# Mutational analysis of an antibody Fv against a helix-turn-helix protein

The target was a helix-turn-helix protein from Hyphomicrobiales.

Target sequence: MTTAAQLAQWRDKAGVTPVQMAAAMGISPAIYADLEAGTLPIEPIHGVAAKWALLRIAVETHDGEIAAMDTELLQLVLAASRLIGRLGDTCG

Starting Fv, numbered sequentially along each chain: VH: QVQLVESGPGLVQPSQSLSITCTVSGFSMKYANIHWVRQSPGKGLEWLGVISSEGETAYNAAFISRLSITKDNSKSQVFFKMNSLQPNDTAVYYCDRGRSYRGRFNYWGQGTLVTVSA VL: DVLMTQSPLSLPVSLGDQASISCRSSQTLLSSDGNTYLEWYLQKPGQSPKLLIYKVSERRYGVPDRFSGSGSGTDFTLKISRVEAEDLGVYYCFQGSHLPFTFGGGTKLEIK

Co-folded model of the target and the binder:
Amino acid sequence: MTTAAQLAQWRDKAGVTPVQMAAAMGISPAIYADLEAGTLPIEPIHGVAAKWALLRIAVETHDGEIAAMDTELLQLVLAASRLIGRLGDTCG
Amino acid sequence: QVQLVESGPGLVQPSQSLSITCTVSGFSMKYANIHWVRQSPGKGLEWLGVISSEGETAYNAAFISRLSITKDNSKSQVFFKMNSLQPNDTAVYYCDRGRSYRGRFNYWGQGTLVTVSA
Amino acid sequence: DVLMTQSPLSLPVSLGDQASISCRSSQTLLSSDGNTYLEWYLQKPGQSPKLLIYKVSERRYGVPDRFSGSGSGTDFTLKISRVEAEDLGVYYCFQGSHLPFTFGGGTKLEIK
Repeated sequence: MTTAAQLAQWRDKAGVTPVQMAAAMGISPAIYADLEAGTLPIEPIHGVAAKWALLRIAVETHDGEIAAMDTELLQLVLAASRLIGRLGDTCG
Repeated sequence: QVQLVESGPGLVQPSQSLSITCTVSGFSMKYANIHWVRQSPGKGLEWLGVISSEGETAYNAAFISRLSITKDNSKSQVFFKMNSLQPNDTAVYYCDRGRSYRGRFNYWGQGTLVTVSA
Repeated sequence: DVLMTQSPLSLPVSLGDQASISCRSSQTLLSSDGNTYLEWYLQKPGQSPKLLIYKVSERRYGVPDRFSGSGSGTDFTLKISRVEAEDLGVYYCFQGSHLPFTFGGGTKLEIK
């Protein structure tokens, strides 16, 4: 379960502003600020959005370590990459 | 692959200005914080300034009167200009991508040696 | 400006030794946001510096776990549990807590 402290830690390690993180999550800066402060409960959809944001930032900044901060995200990305690679194999 | 490449004059005469262009490739300027650091035998590593992803600048107070950092996101270039060079400004000048405005220099250019004639 | 003082200036070792490098700041590096922006870099001969540790103790991805950072306030330490040939070079601490950001003077890790 994603916590406000974990959300703040992810954003800090990704090196982005709250406005940039909110944009990458697809939510308003005001909602993001309340999530990070703990004044708005973090729901599962916010955790999913945060992991999506980490992946987007990792790709755009060419820093895979941003996506590697969460084990579930890393494992899902690796598994998906292997499955997508198999599509190329069926062509050959 | 991520690259930062400094392009500068090599040799500068005293009192003249230094202009260095940092050309960036392999990552988006959208999140790029570009710092300038120099290294000399006498003073070691010195942080000179930064231009943030959002275009805000901060300068080391020792250099603020003669240093300007600007950028052109469409060309993926950052421009370093320093006026009134003296022999003790001889150093290797680096542009660095910081993961944050406060540092975390994940990627460094190879550096460019700038020599100011004695 | 925050002065960053490293000791020792030179640290001769045999391969396999434990090494410990100190960095002291003239002001606390605890920032108003609760973070301490203390970093360690290694510069090998002929290369640009490379980031090892950030926020006192966080290893950059790919940095071996024989490197560890610790400390708080004004006193910080980088430890290498077993020195390997690839660890030789000059180590710099850096603070990003107070403008202007500053580096330490360096510690050269070299073979006895």

All structures and changes in binding described here were computed, and none was measured.

Variant 1. VH S28D with VH R104K was predicted to weaken binding greatly relative to the starting design, which remained the incumbent. VH S28, in CDR-H1, had lain against target E60, their backbones hydrogen-bonded, while VH R104, in CDR-H3, had bonded to the backbone of target K13. The variant could not be placed reliably. Aspartate may have been repelled by E60, or lysine may have lacked the reach of arginine.

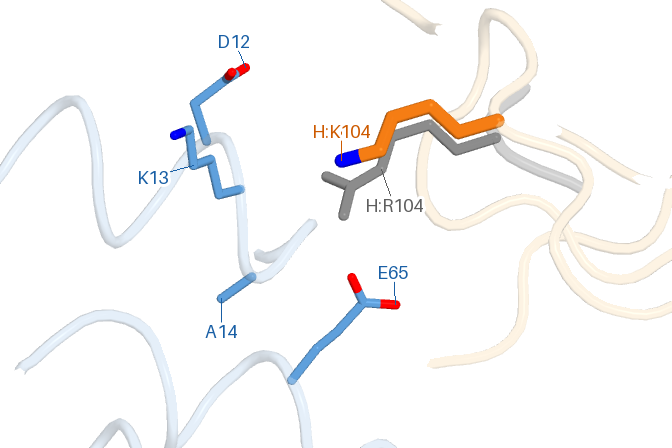
VH R104K near target D12, K13, A14 and E65, with the old side chain gray, the new one orange and target residues blue. Each close-up shows one of several predicted models, with close polar atoms joined by dashes; a bond that most other predictions lack is treated as absent in the text.

Variant 2. VL Y37Q with VL K55R left predicted affinity essentially unchanged, and neither was kept. VL position 37, in CDR-L1, only grazed target D12 with either side chain. In CDR-L2, VL R55 preserved the lysine's salt bridge to D12 and added packing against target K13, suggesting that either basic residue could serve.

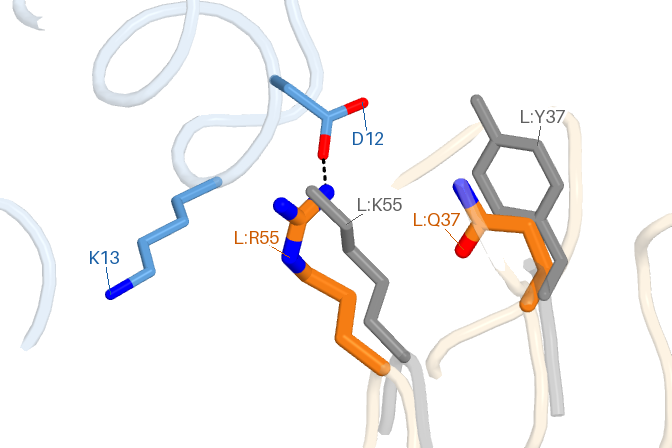
VL K55R and VL Y37Q beside target D12 and K13.

Variant 3. The calculation strongly disfavored VH Y31P with VH R99K. VH Y31, in CDR-H1, had rested on target V16, Q20, I57, E60 and T61. VH R99, in CDR-H3, had hydrogen-bonded to target T61 and the A14 backbone, packed against I66 and paired with D63. No dependable complex emerged. Proline lacks the broad aromatic face and lysine the branched hydrogen-bonding group, so either mutation could have been responsible.

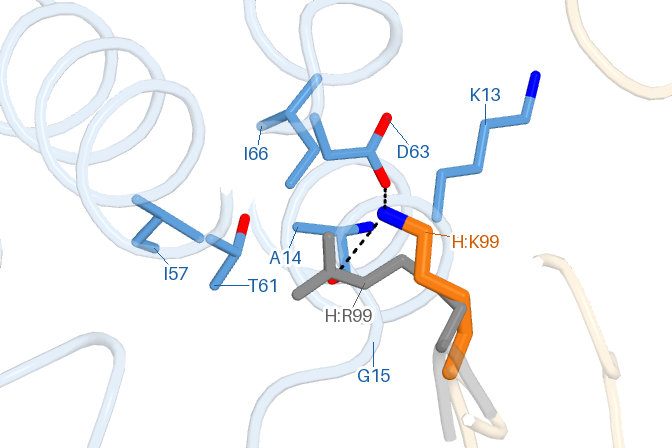
VH R99K among target K13, A14, G15, I57, T61, D63 and I66.

Variant 4. With VH R99H and VL K55E, predicted affinity fell steeply. The original residues had formed salt bridges to target D63 and D12, respectively, and the variant had no well-defined binding mode. Histidine is shorter than arginine and mostly neutral, while glutamate would put negative charge beside D12; both plausibly suited this acidic surface poorly.

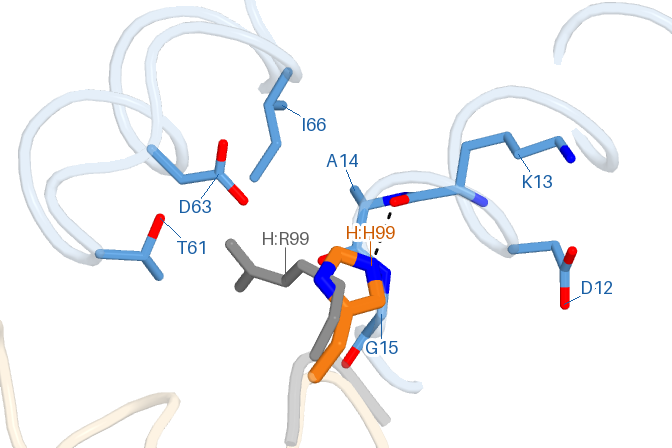
VH R99H with target D12, K13, A14, G15, T61, D63 and I66.

Variant 5. VH Y31N alone was predicted to weaken binding severely. The tyrosine's packing across target V16, I57 and their neighbors gave way to an uncertain placement of the whole Fv. This single mutation established the position's importance in the model, probably because a small amide could not cover the partly hydrophobic patch.

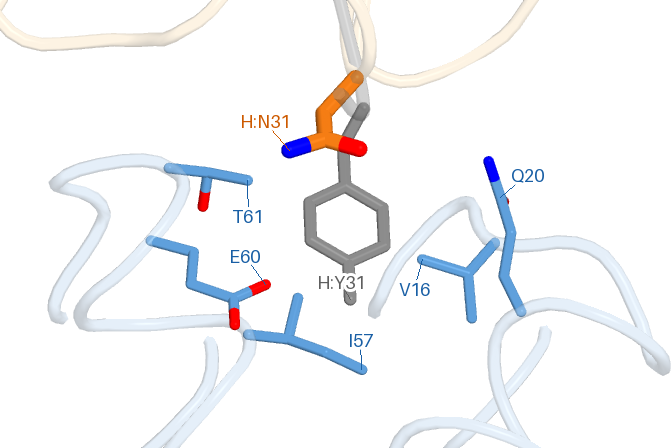
VH Y31N facing target V16, Q20, I57, E60 and T61.

Variant 6. VH R99P with VL Y54M was heavily disfavored by the calculation, and no reliable complex was obtained. Proline could supply neither the charge nor the side-chain hydrogen bonds that VH R99 had offered target A14, T61 and D63. Framework residue VL Y54 had only brushed target K13, making the arginine the likelier cause, although it was not mutated alone.

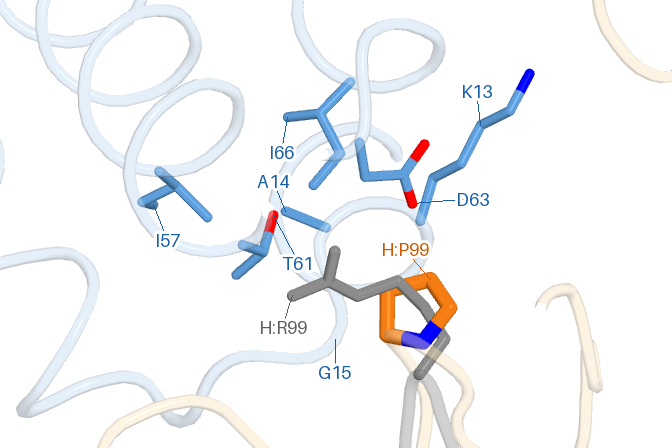
VH R99P near target K13, A14, G15, I57, T61, D63 and I66.

Variant 7. VH F105M made no appreciable difference to predicted affinity and was not retained. Neither side chain at this CDR-H3 position made lasting contact with the target. Nearby, VH R104 gained a salt bridge to target E65 and VH R99 lost its packing on target A14.

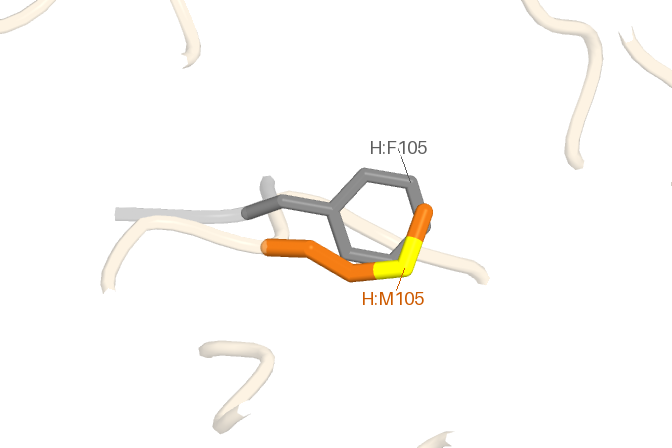
VH F105M, with no target residue close enough to be drawn.

Variant 8. VH K30Y with VL S97T raised predicted affinity, and the pair entered the incumbent. In CDR-H1, the salt bridge from VH K30 to target E60 was replaced by tyrosine packing on target Q20 and a hydrogen bond to Q20 from the binder backbone. VH R104 also gained a salt bridge to target E65. VL position 97, in CDR-L3, stayed clear of the target. The Q20 contacts may have helped, but the mutations were not tested separately.

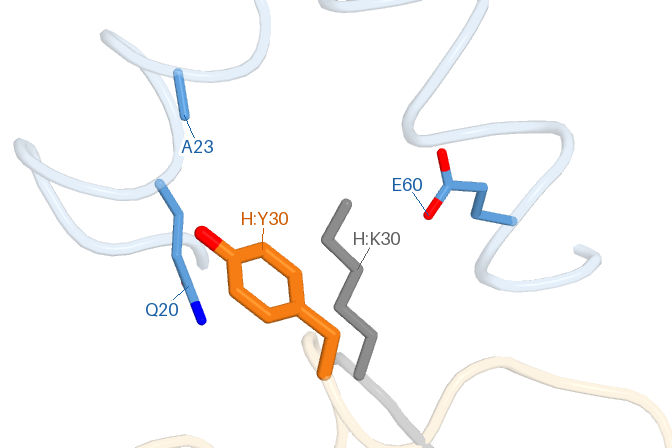
VH K30Y beside target Q20, A23 and E60.

Variant 9. Predicted affinity dropped far below that of the new incumbent with VH Y31S. The ring that had spanned target V16, Q20, I57, E60 and T61 was gone, and the Fv had no convincing placement. As with asparagine, a small polar side chain apparently could not replace that packing.

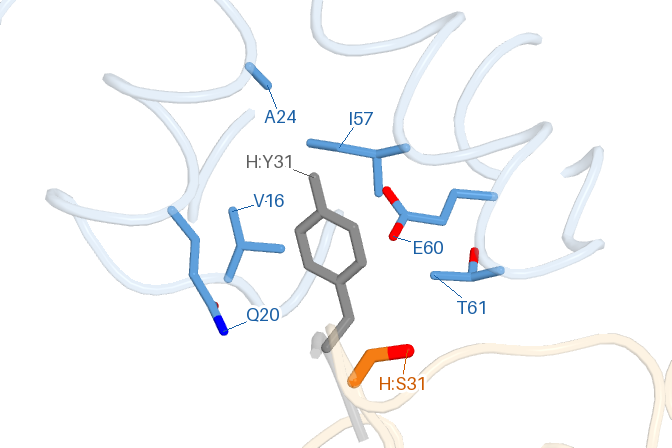
VH Y31S facing target V16, Q20, A24, I57, E60 and T61.

Variant 10. VH A32R was predicted to strengthen binding and was carried forward. The CDR-H1 alanine had made no steady contact, whereas arginine bonded to the backbone of target A14, packed on T61 and formed a salt bridge with D63. VH R99 gave up its hydrogen bonds to target A14 and T61, instead bonding to the K13 backbone, packing on G15 and pairing with E65. VH S28 lost its packing on target E60. The gain probably arose because the two arginines together engaged more acidic groups and backbone carbonyls.

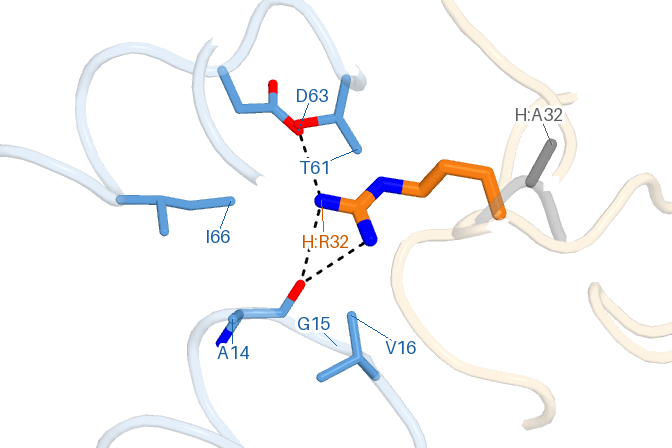
VH A32R among target A14, G15, V16, T61, D63 and I66.

Variant 11. VH Y30H with VH Y31K was disfavored by the calculation, leaving the incumbent in place. VH H30 kept the backbone hydrogen bond to target Q20 but no longer packed against it. VH K31 still lay on target V16, Q20, I57 and E60 and formed a salt bridge with E60, but lost T61. Its long aliphatic stem may have partly imitated the tyrosine, yet the new charge pair did not appear to offset the lost packing.

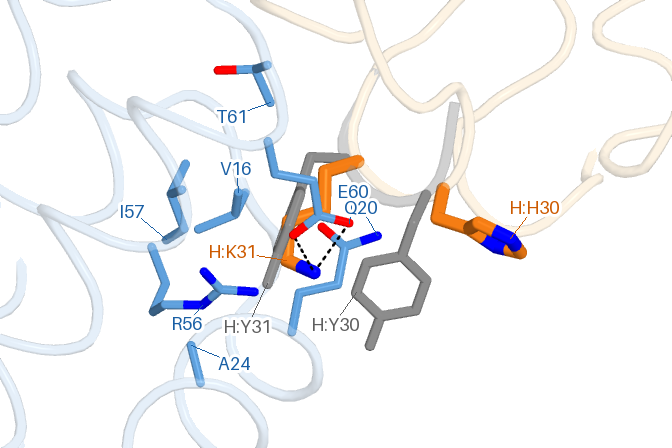
VH Y31K and VH Y30H with target V16, Q20, A24, R56, I57, E60 and T61.

Variant 12. VH G26N with VH Y31R caused a large fall in predicted affinity. In CDR-H1, VH G26 had scarcely reached target H62; asparagine packed on it and bonded to the backbone of target E60. VH R31, however, lost the tyrosine's packing and made only a backbone hydrogen bond to target Q20. The Fv shifted, parting VH V2, F27 and S28 from their earlier interactions with target H62, T61 and E60. The replacement contacts seemingly compensated poorly.

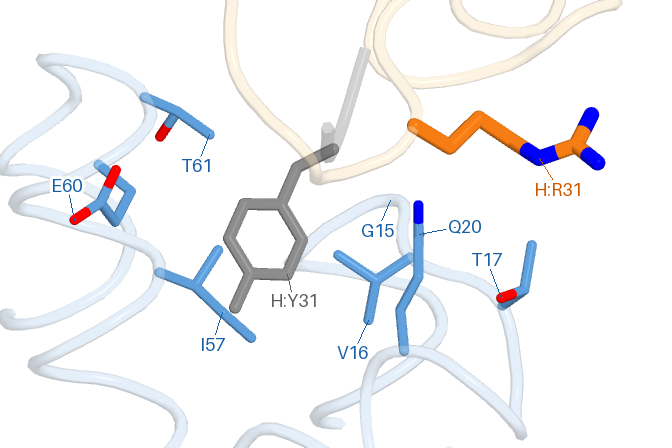
VH Y31R near target G15, V16, T17, Q20, I57, E60 and T61.

Variant 13. VH G98A was neutral in the calculation and was not adopted. Neither residue at this CDR-H3 position engaged the target, and the added methyl group appeared to be tolerated.

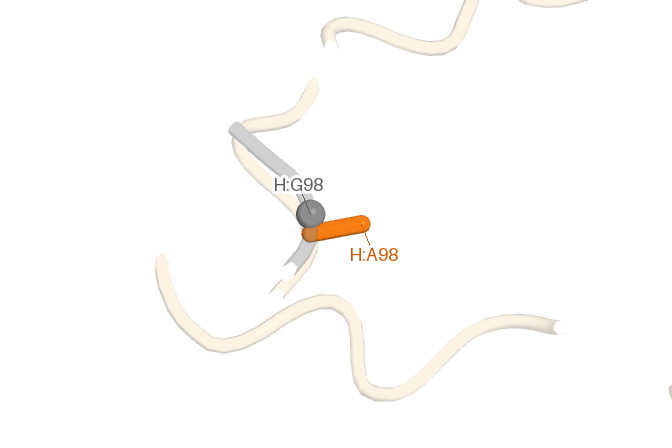
VH G98A, with no target residue within drawing range.

Variant 14. VH Y30K with VH S53D left predicted affinity about level, so the incumbent stood. The restored lysine lost the tyrosine's contacts with target Q20 and sat near the like charge of target R56. In CDR-H2, VH D53 kept the serine's hydrogen bond to Q20, while VH E54 lost contact with target T17. New hydrogen bonds from VH S28 to target E60 and from VH R104 to the target D12 backbone may have compensated. Tyrosine was thus dispensable at VH position 30 in this combination.

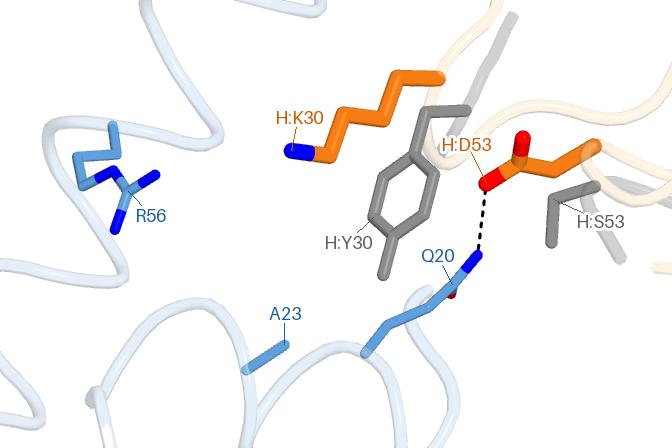
VH Y30K and VH S53D beside target Q20, A23 and R56.

Variant 15. Predicted affinity fell with VH S28T and VH S53Y. VH T28 preserved the backbone hydrogen bond to target E60, but VH Y53 exchanged the hydrogen bond to target Q20 for packing. A small hydrogen-bonding residue may fit better there, though this was not isolated. VH E54 again lost target T17, as it had in variant 14 with no net penalty.

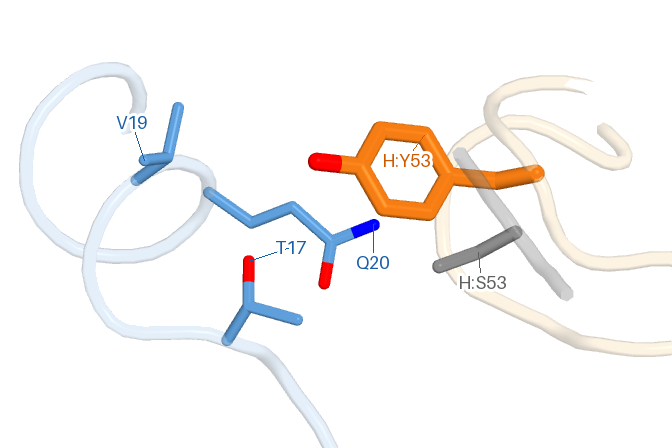
VH S53Y near target T17, V19 and Q20.

Variant 16. VH N106D with VL R60F was favored by the calculation and became the incumbent. Neither original residue, in CDR-H3 and CDR-L2 respectively, had made steady target contact. VL F60 made none either, and VH D106 lay close to the like charge of target D63, so the direct contacts did not explain the gain. An indirect effect was possible: VH S28 regained packing on target E60, VH R99 packed on D63, and VH R104 bonded to the D12 backbone.

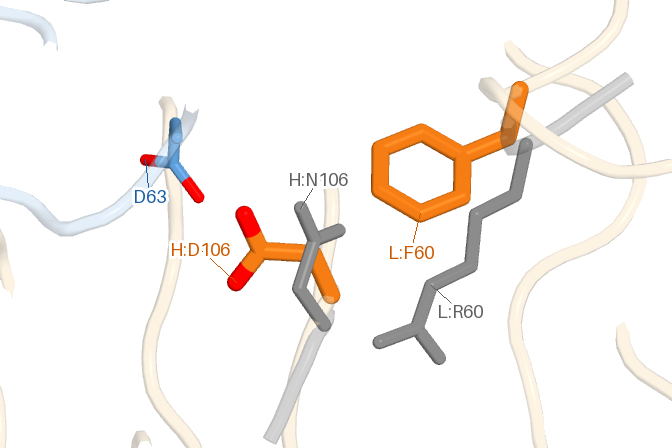
VH N106D and VL R60F, shown with target D63.

The best design overall was variant 16, carrying VH K30Y, A32R and N106D with VL R60F and S97T. Its modelled interface was well defined, and its predicted binding was much stronger than that of the starting Fv.

Final Fv: VH: QVQLVESGPGLVQPSQSLSITCTVSGFSMYYRNIHWVRQSPGKGLEWLGVISSEGETAYNAAFISRLSITKDNSKSQVFFKMNSLQPNDTAVYYCDRGRSYRGRFDYWGQGTLVTVSA VL: DVLMTQSPLSLPVSLGDQASISCRSSQTLLSSDGNTYLEWYLQKPGQSPKLLIYKVSERFYGVPDRFSGSGSGTDFTLKISRVEAEDLGVYYCFQGTHLPFTFGGGTKLEIK

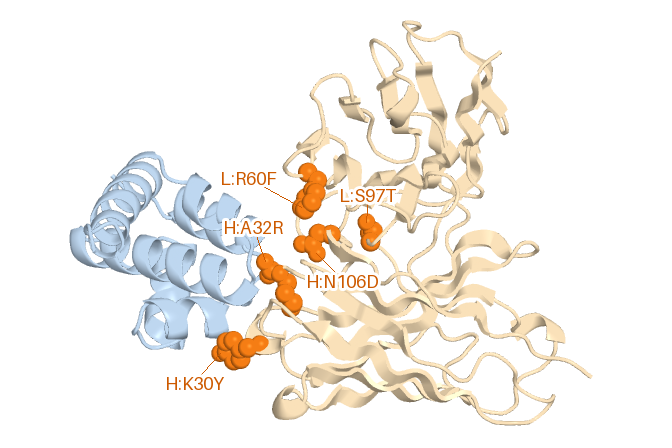
The final complex, with the target pale blue, the binder pale orange and side chains that differ from the start as orange spheres.

For this target, the predictions favored an aromatic anchor combined with basic side chains. VH position 31 called for tyrosine over target V16, Q20, I57, E60 and T61, and every variant replacing it was disfavored. Arginines at VH 32, 97 and 99 met target D63, with VH R99 also reaching E65, while VH R104 and a lysine or arginine at VL 55 suited target D12. At the margins, the favored designs had VH Y30 and a small hydrogen-bonding residue at VH 53 beside target Q20, and kept the VH S28 backbone paired with target E60. The calculations argued most clearly against small polar residues at VH 31. From paired mutations only, they also cautioned against replacing VH R99, placing acidic residues at VH 28 or VL 55, and adding bulk at VH 53.